A binder for this site on the DUF4258 domain-containing protein from Cyanophyceae has to cover two kinds of surface at once. A helix presents aromatic Phe22 among polar and charged side chains, while the strand from Lys36 to Arg42 offers backbone hydrogen bonds and a mix of greasy and charged groups. Every structure and every gain, loss or neutral effect described here was a computational estimate rather than a measurement.

Target sequence: MAWKAEQEKREWHPATHSNRCFDIEKRLRDEGLDVKLVEYARTTDSILKVACIFEGPDADPHAERWKSYQETD

Starting nanobody (VHH): QVQLVESGGGVVQPGRSLRLSCAASGSDFSVDIMGWYRQAPGKQRELVASIGDDGSYINYADSVKGRFTISRDNSKNTMYLQMNSLKPEDTAVYYCYAFIELLIGGEPGRFTIYWGQGTQVTVSS

The two are predicted to dock like this:
Amino acid sequence: MAWKAEQEKREWHPATHSNRCFDIEKRLRDEGLDVKLVEYARTTDSILKVACIFEGPDADPHAERWKSYQETD
Amino acid sequence: QVQLVESGGGVVQPGRSLRLSCAASGSDFSVDIMGWYRQAPGKQRELVASIGDDGSYINYADSVKGRFTISRDNSKNTMYLQMNSLKPEDTAVYYCYAFIELLIGGEPGRFTIYWGQGTQVTVSS
């Protein structure tokens, strides 16, 4: 079954490519959050092609995602 | 089932070189991003290097740039880390990781992280 945002219960952020998930991880860690990139999934979006999925003590499923959109290439 | 197996660690003097290998083995899987983390005693795990599936999107930690080179051979699902000019500060357990899609028993388009068990690198005189 394909990944769906409305069913995802972990913290996630969209990205243009899976390598950008590491940039998001670094940003979150630089903000002092204890999170780890654990998965990414293909989306149906033509530009934000992956969802980067995070776990950890500070992971927040309701995290604000507007900063993640700014990390497109 | 997929397993990541590291090799190539050891004890060397400063200034010497080591080459680490990480092979993904199993059946019915696809390997995307691979890379290396390291963890020294009493320190947090640190990203060392990563490499995309086509050999693009190579990243290095600032502390290893110019000394370490990551590469991969997709025909063998194997990644390498050439570590030159080793310093005592490079002493750590090195873990390979890979984001892997299971083609059977998995969910299409979902890549989850897999870890090796680690290989010790010790740089001391």

Residues are numbered sequentially along each chain, without an antibody scheme, and all mutations were in the binder. At the start, its CDR3 paired with the target strand through the backbones of Gly109, Phe111 and Ile113, while its Ile33, Tyr97 and Phe99 lay against target Phe22.

The first trial, Phe99Met, replaced a CDR3 ring that touched target Phe22, Leu37, Val38, Glu39 and Tyr40. It probably left the binder holding just as tightly, by prediction, and was not kept. Methionine lost target Leu37 and Val38 but retained the rest, suggesting that a flexible hydrophobic chain could do most of the ring's job.

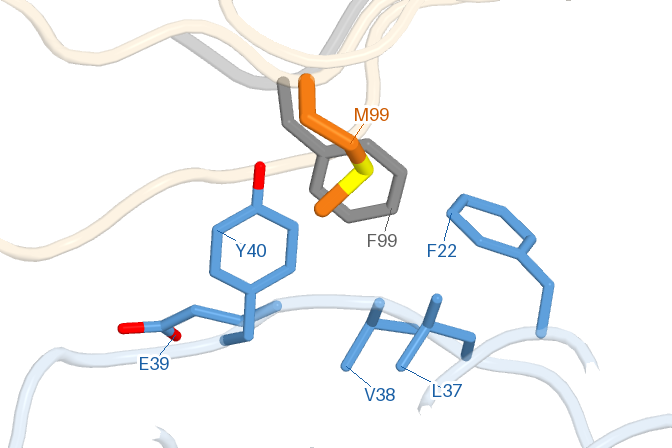
Phe99Met beside target Phe22 and Leu37 to Tyr40, with the old side chain gray, the new one orange and target residues blue. These views use one predicted model apiece and draw its polar contacts as dashes; the text goes by what most predictions agree on, which may be fewer bonds.

Tyr97Ile/Phe111Arg changed two CDR3 aromatics, the first resting on target Phe22 and the second on target Tyr40 and Arg42. The pair was a large predicted gain for binding and became the current lead. Ile97 still met target Phe22, now joined by binder Tyr37 and Leu47, and binder Arg45 formed a salt bridge with target Glu25. Arg111 lost the target Arg42 contact, and binder Asp32 its hydrogen bond to target Ser18. The smaller residue at 97 may have let the framework settle against the helix, though this trial could not separate the mutations.

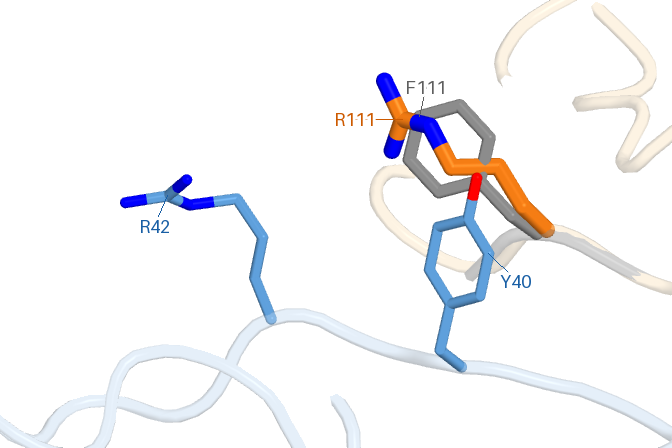
Phe111Arg with target Tyr40 and Arg42.

Tyr57Arg/Phe99Asn altered a CDR2 tyrosine lying on target His17 and Asn19, along with the ring spanning target Phe22 and the strand. The predicted effect was strongly affinity-reducing, and both were dropped. No reliable bound arrangement emerged, so new contacts could not be read. Replacing two packing rings with polar groups plausibly cost too much buried surface.

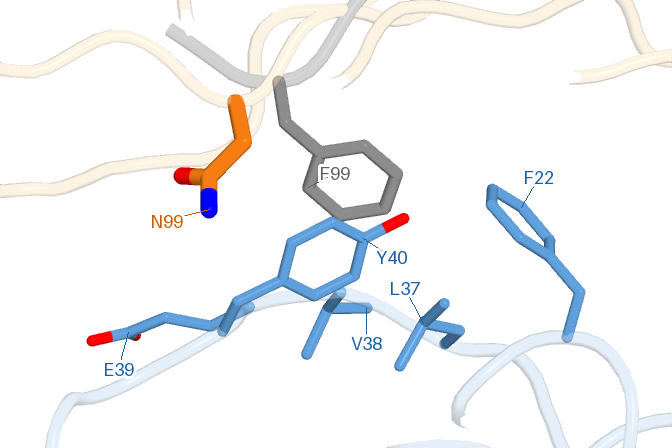
Phe99Asn with target Phe22 and Leu37 to Tyr40.

Arg111Phe reverted a residue that touched target Tyr40 and hydrogen-bonded to its backbone. The computed binding call was a gain, making this the current lead. The ring regained contact with target Arg42, probably a better neighbor for it than for another positive charge. With Tyr97Ile now the only difference from the start, the earlier gain could be credited to that mutation.

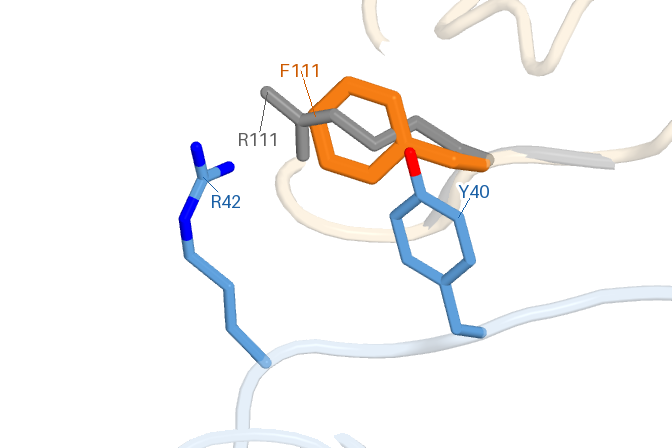
Arg111Phe with target Tyr40 and Arg42.

In Asn59Thr/Phe111Leu, the CDR2 asparagine had only grazed target Asn19, while the phenylalanine had covered target Tyr40 and Arg42. Taking on both brought a predicted loss of binding, and the current lead stood. Thr59 remained marginal, and Leu111 kept the backbone bond but missed target Arg42. Reduced packing there was a possible cause.

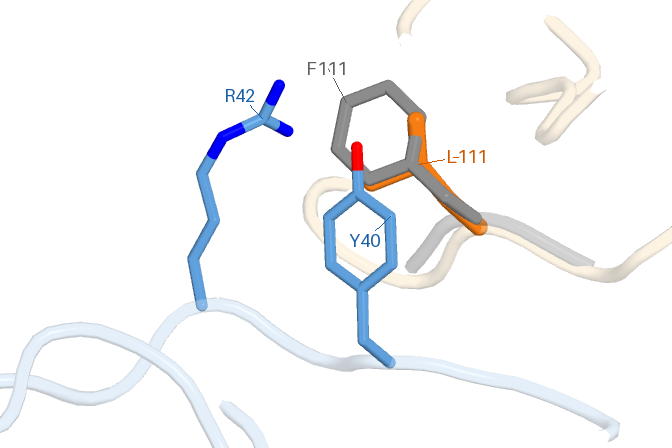
Phe111Leu with target Tyr40 and Arg42.

Arg110His/Phe111Val changed that ring again, plus a CDR3 arginine salt-bridged to target Glu39 but close to the like charge of target Arg10. Carrying both, the binder was expected to attach with about equal firmness, and neither was retained. His110 hydrogen-bonded to target Glu39 and touched Ala41. Val111 missed target Arg42, which instead paired with binder Glu101. Relief of repulsion and the new salt bridge may have offset the losses.

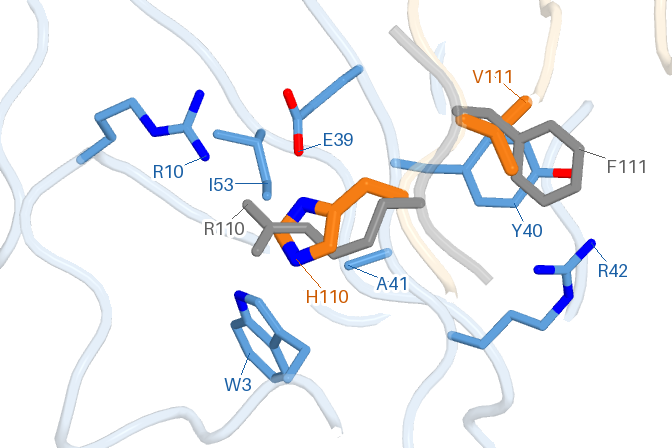
Arg110His/Phe111Val with target Trp3, Arg10, Glu39 to Arg42 and Ile53.

Arg110Val/Thr112Glu replaced the partner of target Glu39 and a CDR3 threonine that brushed target Val38 and Glu39. The binder was predicted to hold far less tightly, so the pair was discarded. Val110 made no lasting contact, Glu112 sat against target Glu39, and binder Asp32 and Ile33 let go of target Tyr40. Removing a positive partner while placing an acid beside an acid was probably unfavorable.

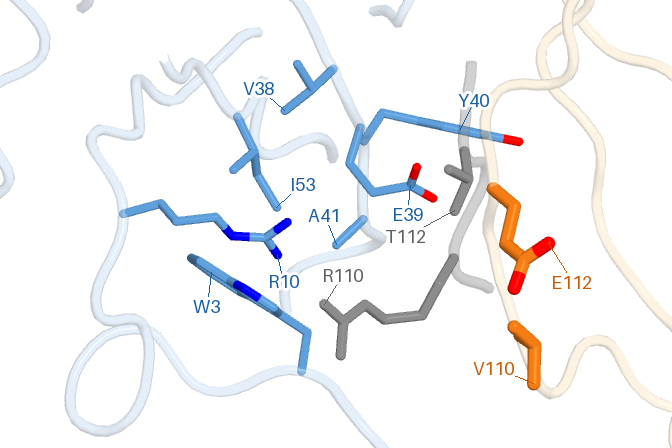
Arg110Val/Thr112Glu with target Trp3, Arg10, Val38 to Ala41 and Ile53.

Ile51Arg changed a CDR2 residue with no consistent target contact. It was binding-neutral in the model and was set aside. The arginine found no partner either, which likely explained the indifference.

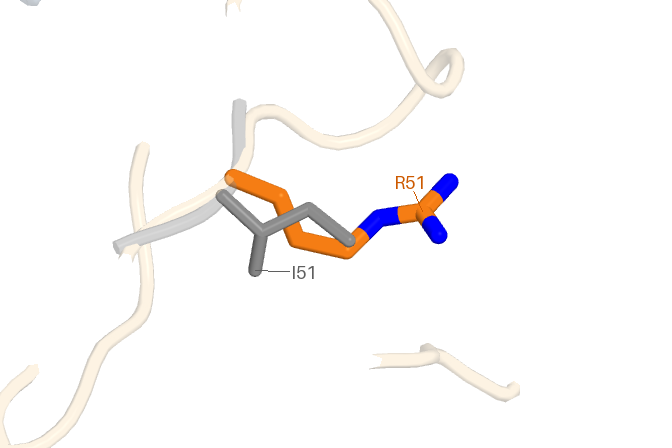
Ile51Arg, with no target residue near enough to draw.

Thr112Ser removed a methyl group from a residue at the fringe of target Val38 and Glu39. The computed annotation was affinity-neutral, leaving the current lead unchanged. Serine made the same glancing contacts, so the methyl apparently contributed little.

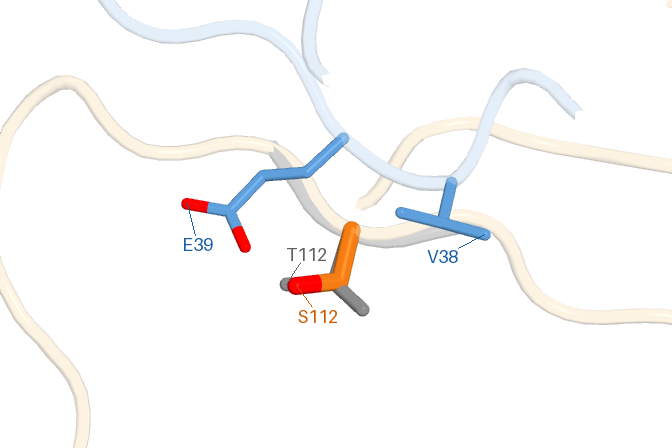
Thr112Ser with target Val38 and Glu39.

Ile33Val/Phe99Pro shrank the CDR1 residue touching target Ser18, Asn19, Phe22 and Tyr40, and the CDR3 ring touching target Phe22, Leu37, Glu39 and Tyr40. The predicted call was a loss, and neither was carried forward. Val33 no longer reached target Tyr40, Pro99 kept only target Phe22 and Tyr40, and binder Ser50 left target Phe22. Thinner packing between helix and strand was a likely reason.

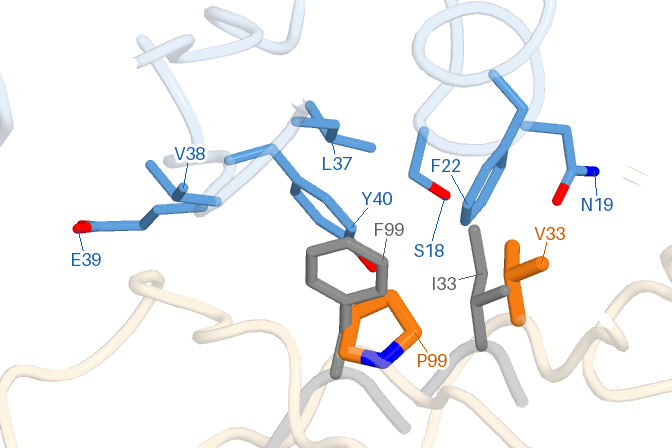
Ile33Val/Phe99Pro with target Ser18, Asn19, Phe22 and Leu37 to Tyr40.

Glu107Trp/Thr112Arg enlarged two CDR3 residues, the first without a stable contact and the second just reaching target Val38 and Glu39. Adopting them was predicted to make no real change in binding, and they were not kept. Trp107 touched target Met1, and Arg112 lay against target Glu39 without a salt bridge. These peripheral contacts seemed to add little.

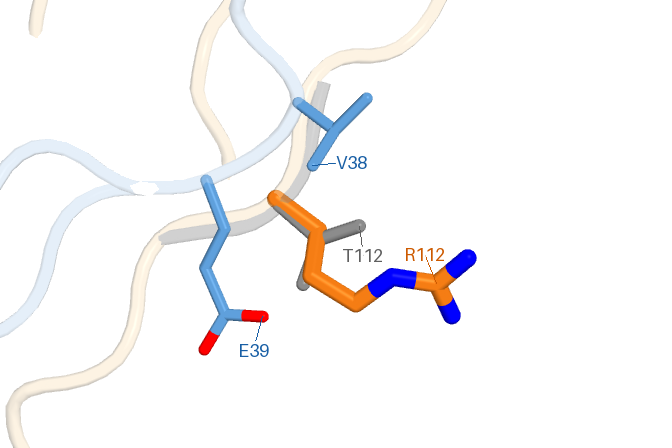
Thr112Arg with target Val38 and Glu39.

Phe111Ile/Thr112Arg combined that threonine replacement with a change to the ring on target Tyr40 and Arg42. This binder was expected to attach about as firmly as the current lead, which stayed. Ile111 preserved the ring's contacts and Arg112 again met target Glu39. Binder Glu101 paired with target Arg42, while binder Ile33 lost target Tyr40. Isoleucine, branched near the backbone and well suited to strands, appeared an adequate substitute in this setting.

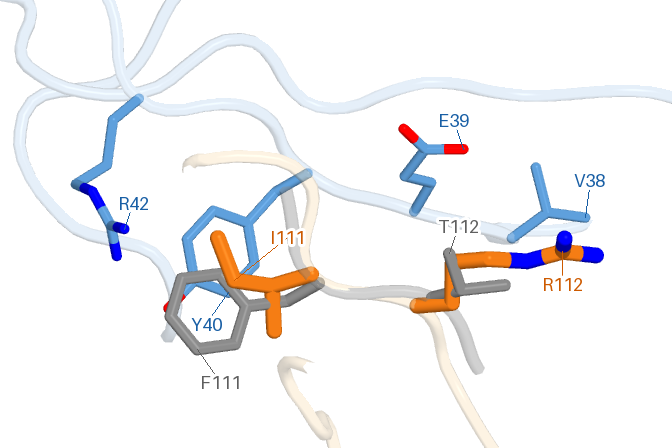
Phe111Ile/Thr112Arg with target Val38, Glu39, Tyr40 and Arg42.

Phe111Leu was then tried alone, again removing the ring from target Tyr40 and Arg42. It left the binder gripping less tightly in the prediction and was dropped. Leucine missed target Arg42, and binder Ile33 lost target Tyr40, although binder Glu101 gained its salt bridge. Valine had shown the same changes in a neutral pair, so these contacts did not fully explain the result. Leucine's weaker preference for strands may have mattered.

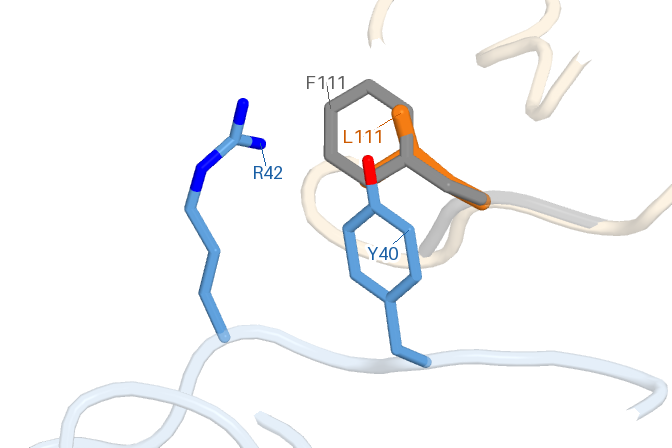
Phe111Leu with target Tyr40 and Arg42.

Gly109Leu/Arg110Asn changed the CDR3 glycine whose backbone bonded to target Arg42 and the arginine paired with target Glu39. The combination was a large computed loss for binding and was rejected. Leu109 lost steady contact, while Asn110 hydrogen-bonded to target Glu39 and touched Ala41. Histidine had made similar contacts at 110 in a neutral pair, so fraying of the strand pairing at 109 was a plausible, unproven cause.

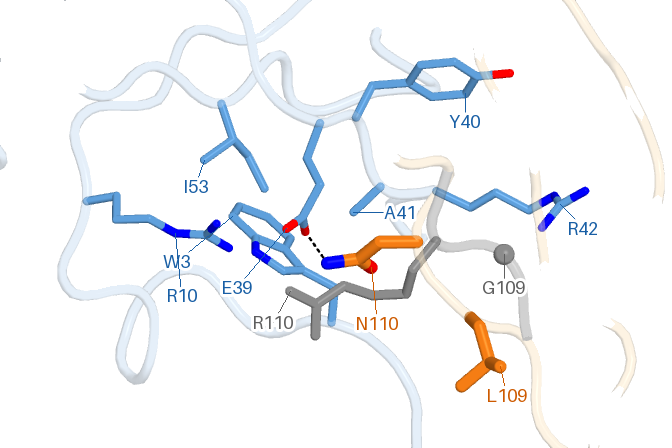
Gly109Leu/Arg110Asn with target Trp3, Arg10, Glu39 to Arg42 and Ile53.

Ile33Pro/Ile51Arg replaced the CDR1 residue on target Ser18, Asn19, Phe22 and Tyr40, together with the CDR2 isoleucine that had no steady partner. The pair was predicted to be affinity-enhancing and became the current lead. Pro33 touched only target Phe22, and Arg51 skimmed target Asn19. Binder Asp32 traded its earlier contacts with target Tyr40 for a hydrogen bond involving backbone, binder Asn59 bonded to the backbone of target Asn19, and binder Glu101 paired with target Arg42. Since Ile51Arg alone had been neutral, proline was implicated, perhaps by reshaping CDR1, though it may have needed the arginine.

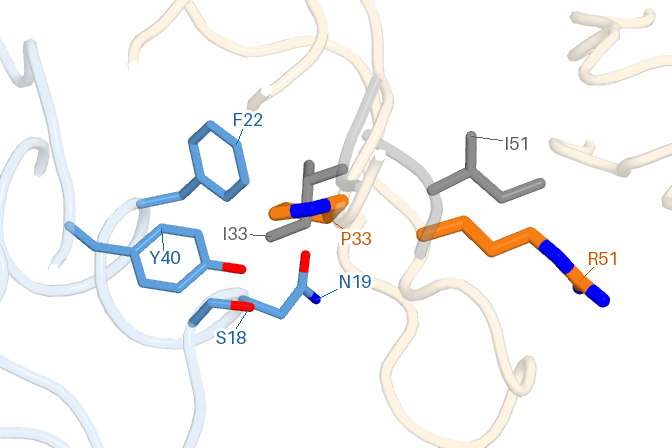
Ile33Pro/Ile51Arg with target Ser18, Asn19, Phe22 and Tyr40.

Phe99Pro/Gly109Asp altered the ring bridging target Phe22 and the strand, and the glycine bonded to target Arg42. The modelled binding call was a large loss, and the current lead was retained. The binder shifted on the target, with Pro99 touching only target Tyr40, binder Pro33 leaving target Phe22 and binder Met34 moving onto the helix. Asp109 kept its backbone bond, so suspicion fell on the missing ring.

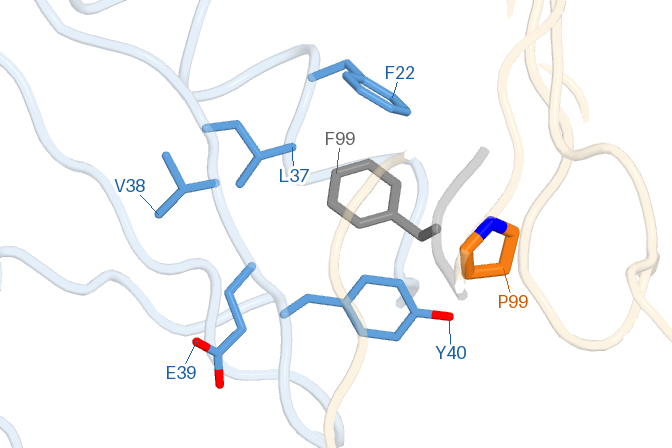
Phe99Pro with target Phe22 and Leu37 to Tyr40.

Gly109Asp alone added a side chain where only backbone had engaged target Arg42. It was predicted to bring no change in binding and was not adopted. Aspartate kept the backbone bond and formed a salt bridge with target Arg42, but binder Glu101 lost its own, apparently an even exchange. This pointed to Pro99 as the main cause of the preceding loss.

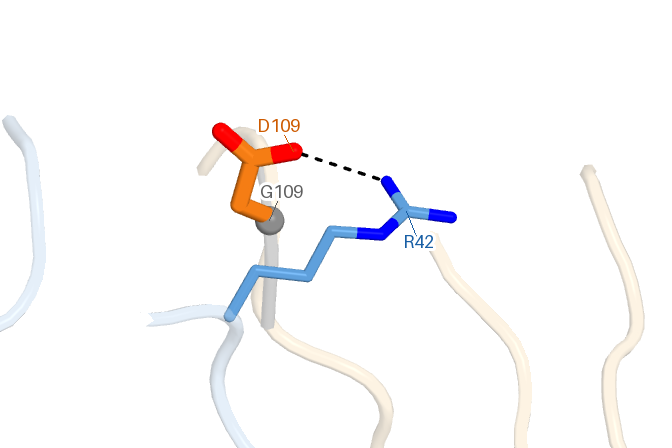
Gly109Asp with target Arg42.

Ser30Arg changed a CDR1 serine that had no persistent target contact. Carrying it, the binder was expected to attach with much the same firmness, and it was not kept. Arg30 approached the like charge of target Arg42, and the binder's Glu101 salt bridge disappeared. The small effect suggested that this bridge mattered little.

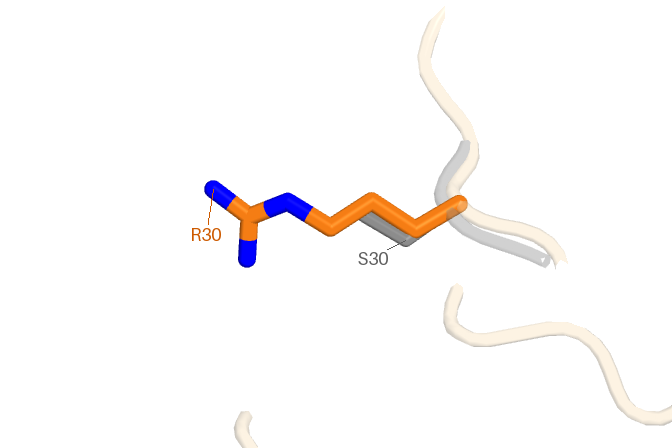
Ser30Arg, with no target residue within drawing range.

The best design carried Ile33Pro/Ile51Arg/Tyr97Ile. It had a confidently modelled interface and was predicted to bind far better than the start.

Final sequence: QVQLVESGGGVVQPGRSLRLSCAASGSDFSVDPMGWYRQAPGKQRELVASRGDDGSYINYADSVKGRFTISRDNSKNTMYLQMNSLKPEDTAVYYCIAFIELLIGGEPGRFTIYWGQGTQVTVSS

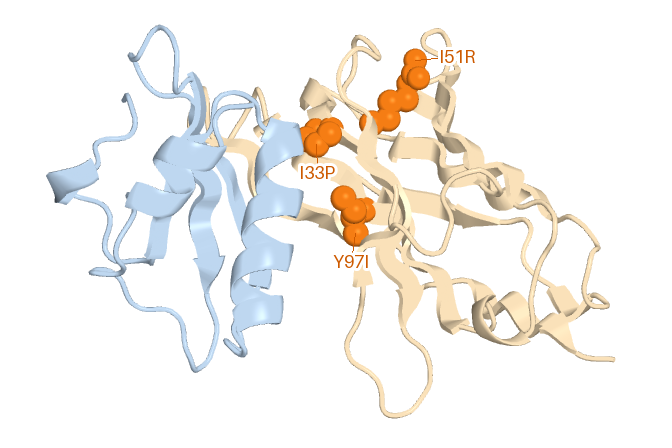
The final complex, with the target pale blue, the binder pale orange and side chains that differ from the start as orange spheres.

For this target, the predictions favored close packing around its Phe22, with isoleucine rather than tyrosine at binder position 97, a sizeable hydrophobe such as phenylalanine or methionine at 99, and proline at 33, tested with Arg51. Binder Tyr37, Leu47 and Ser50 completed that enclosure, with Arg45 meeting target Glu25, and Tyr57 and Asn59 meeting target Asn19.

Along the target strand, they favored intact backbone pairing through binder positions 109, 111 and 113. Glycine or aspartate suited 109, and 110 did best with arginine or, in one pair, histidine facing target Glu39. Phenylalanine suited 111, where isoleucine and valine were tolerated in combinations. Extra contacts from 107 or 112, or arginine at 30, brought no predicted benefit. The choices to avoid were proline at 99 and leucine or arginine at 111, along with Tyr57Arg/Phe99Asn, Arg110Val/Thr112Glu and Gly109Leu/Arg110Asn, whose large predicted losses were seen only as pairs.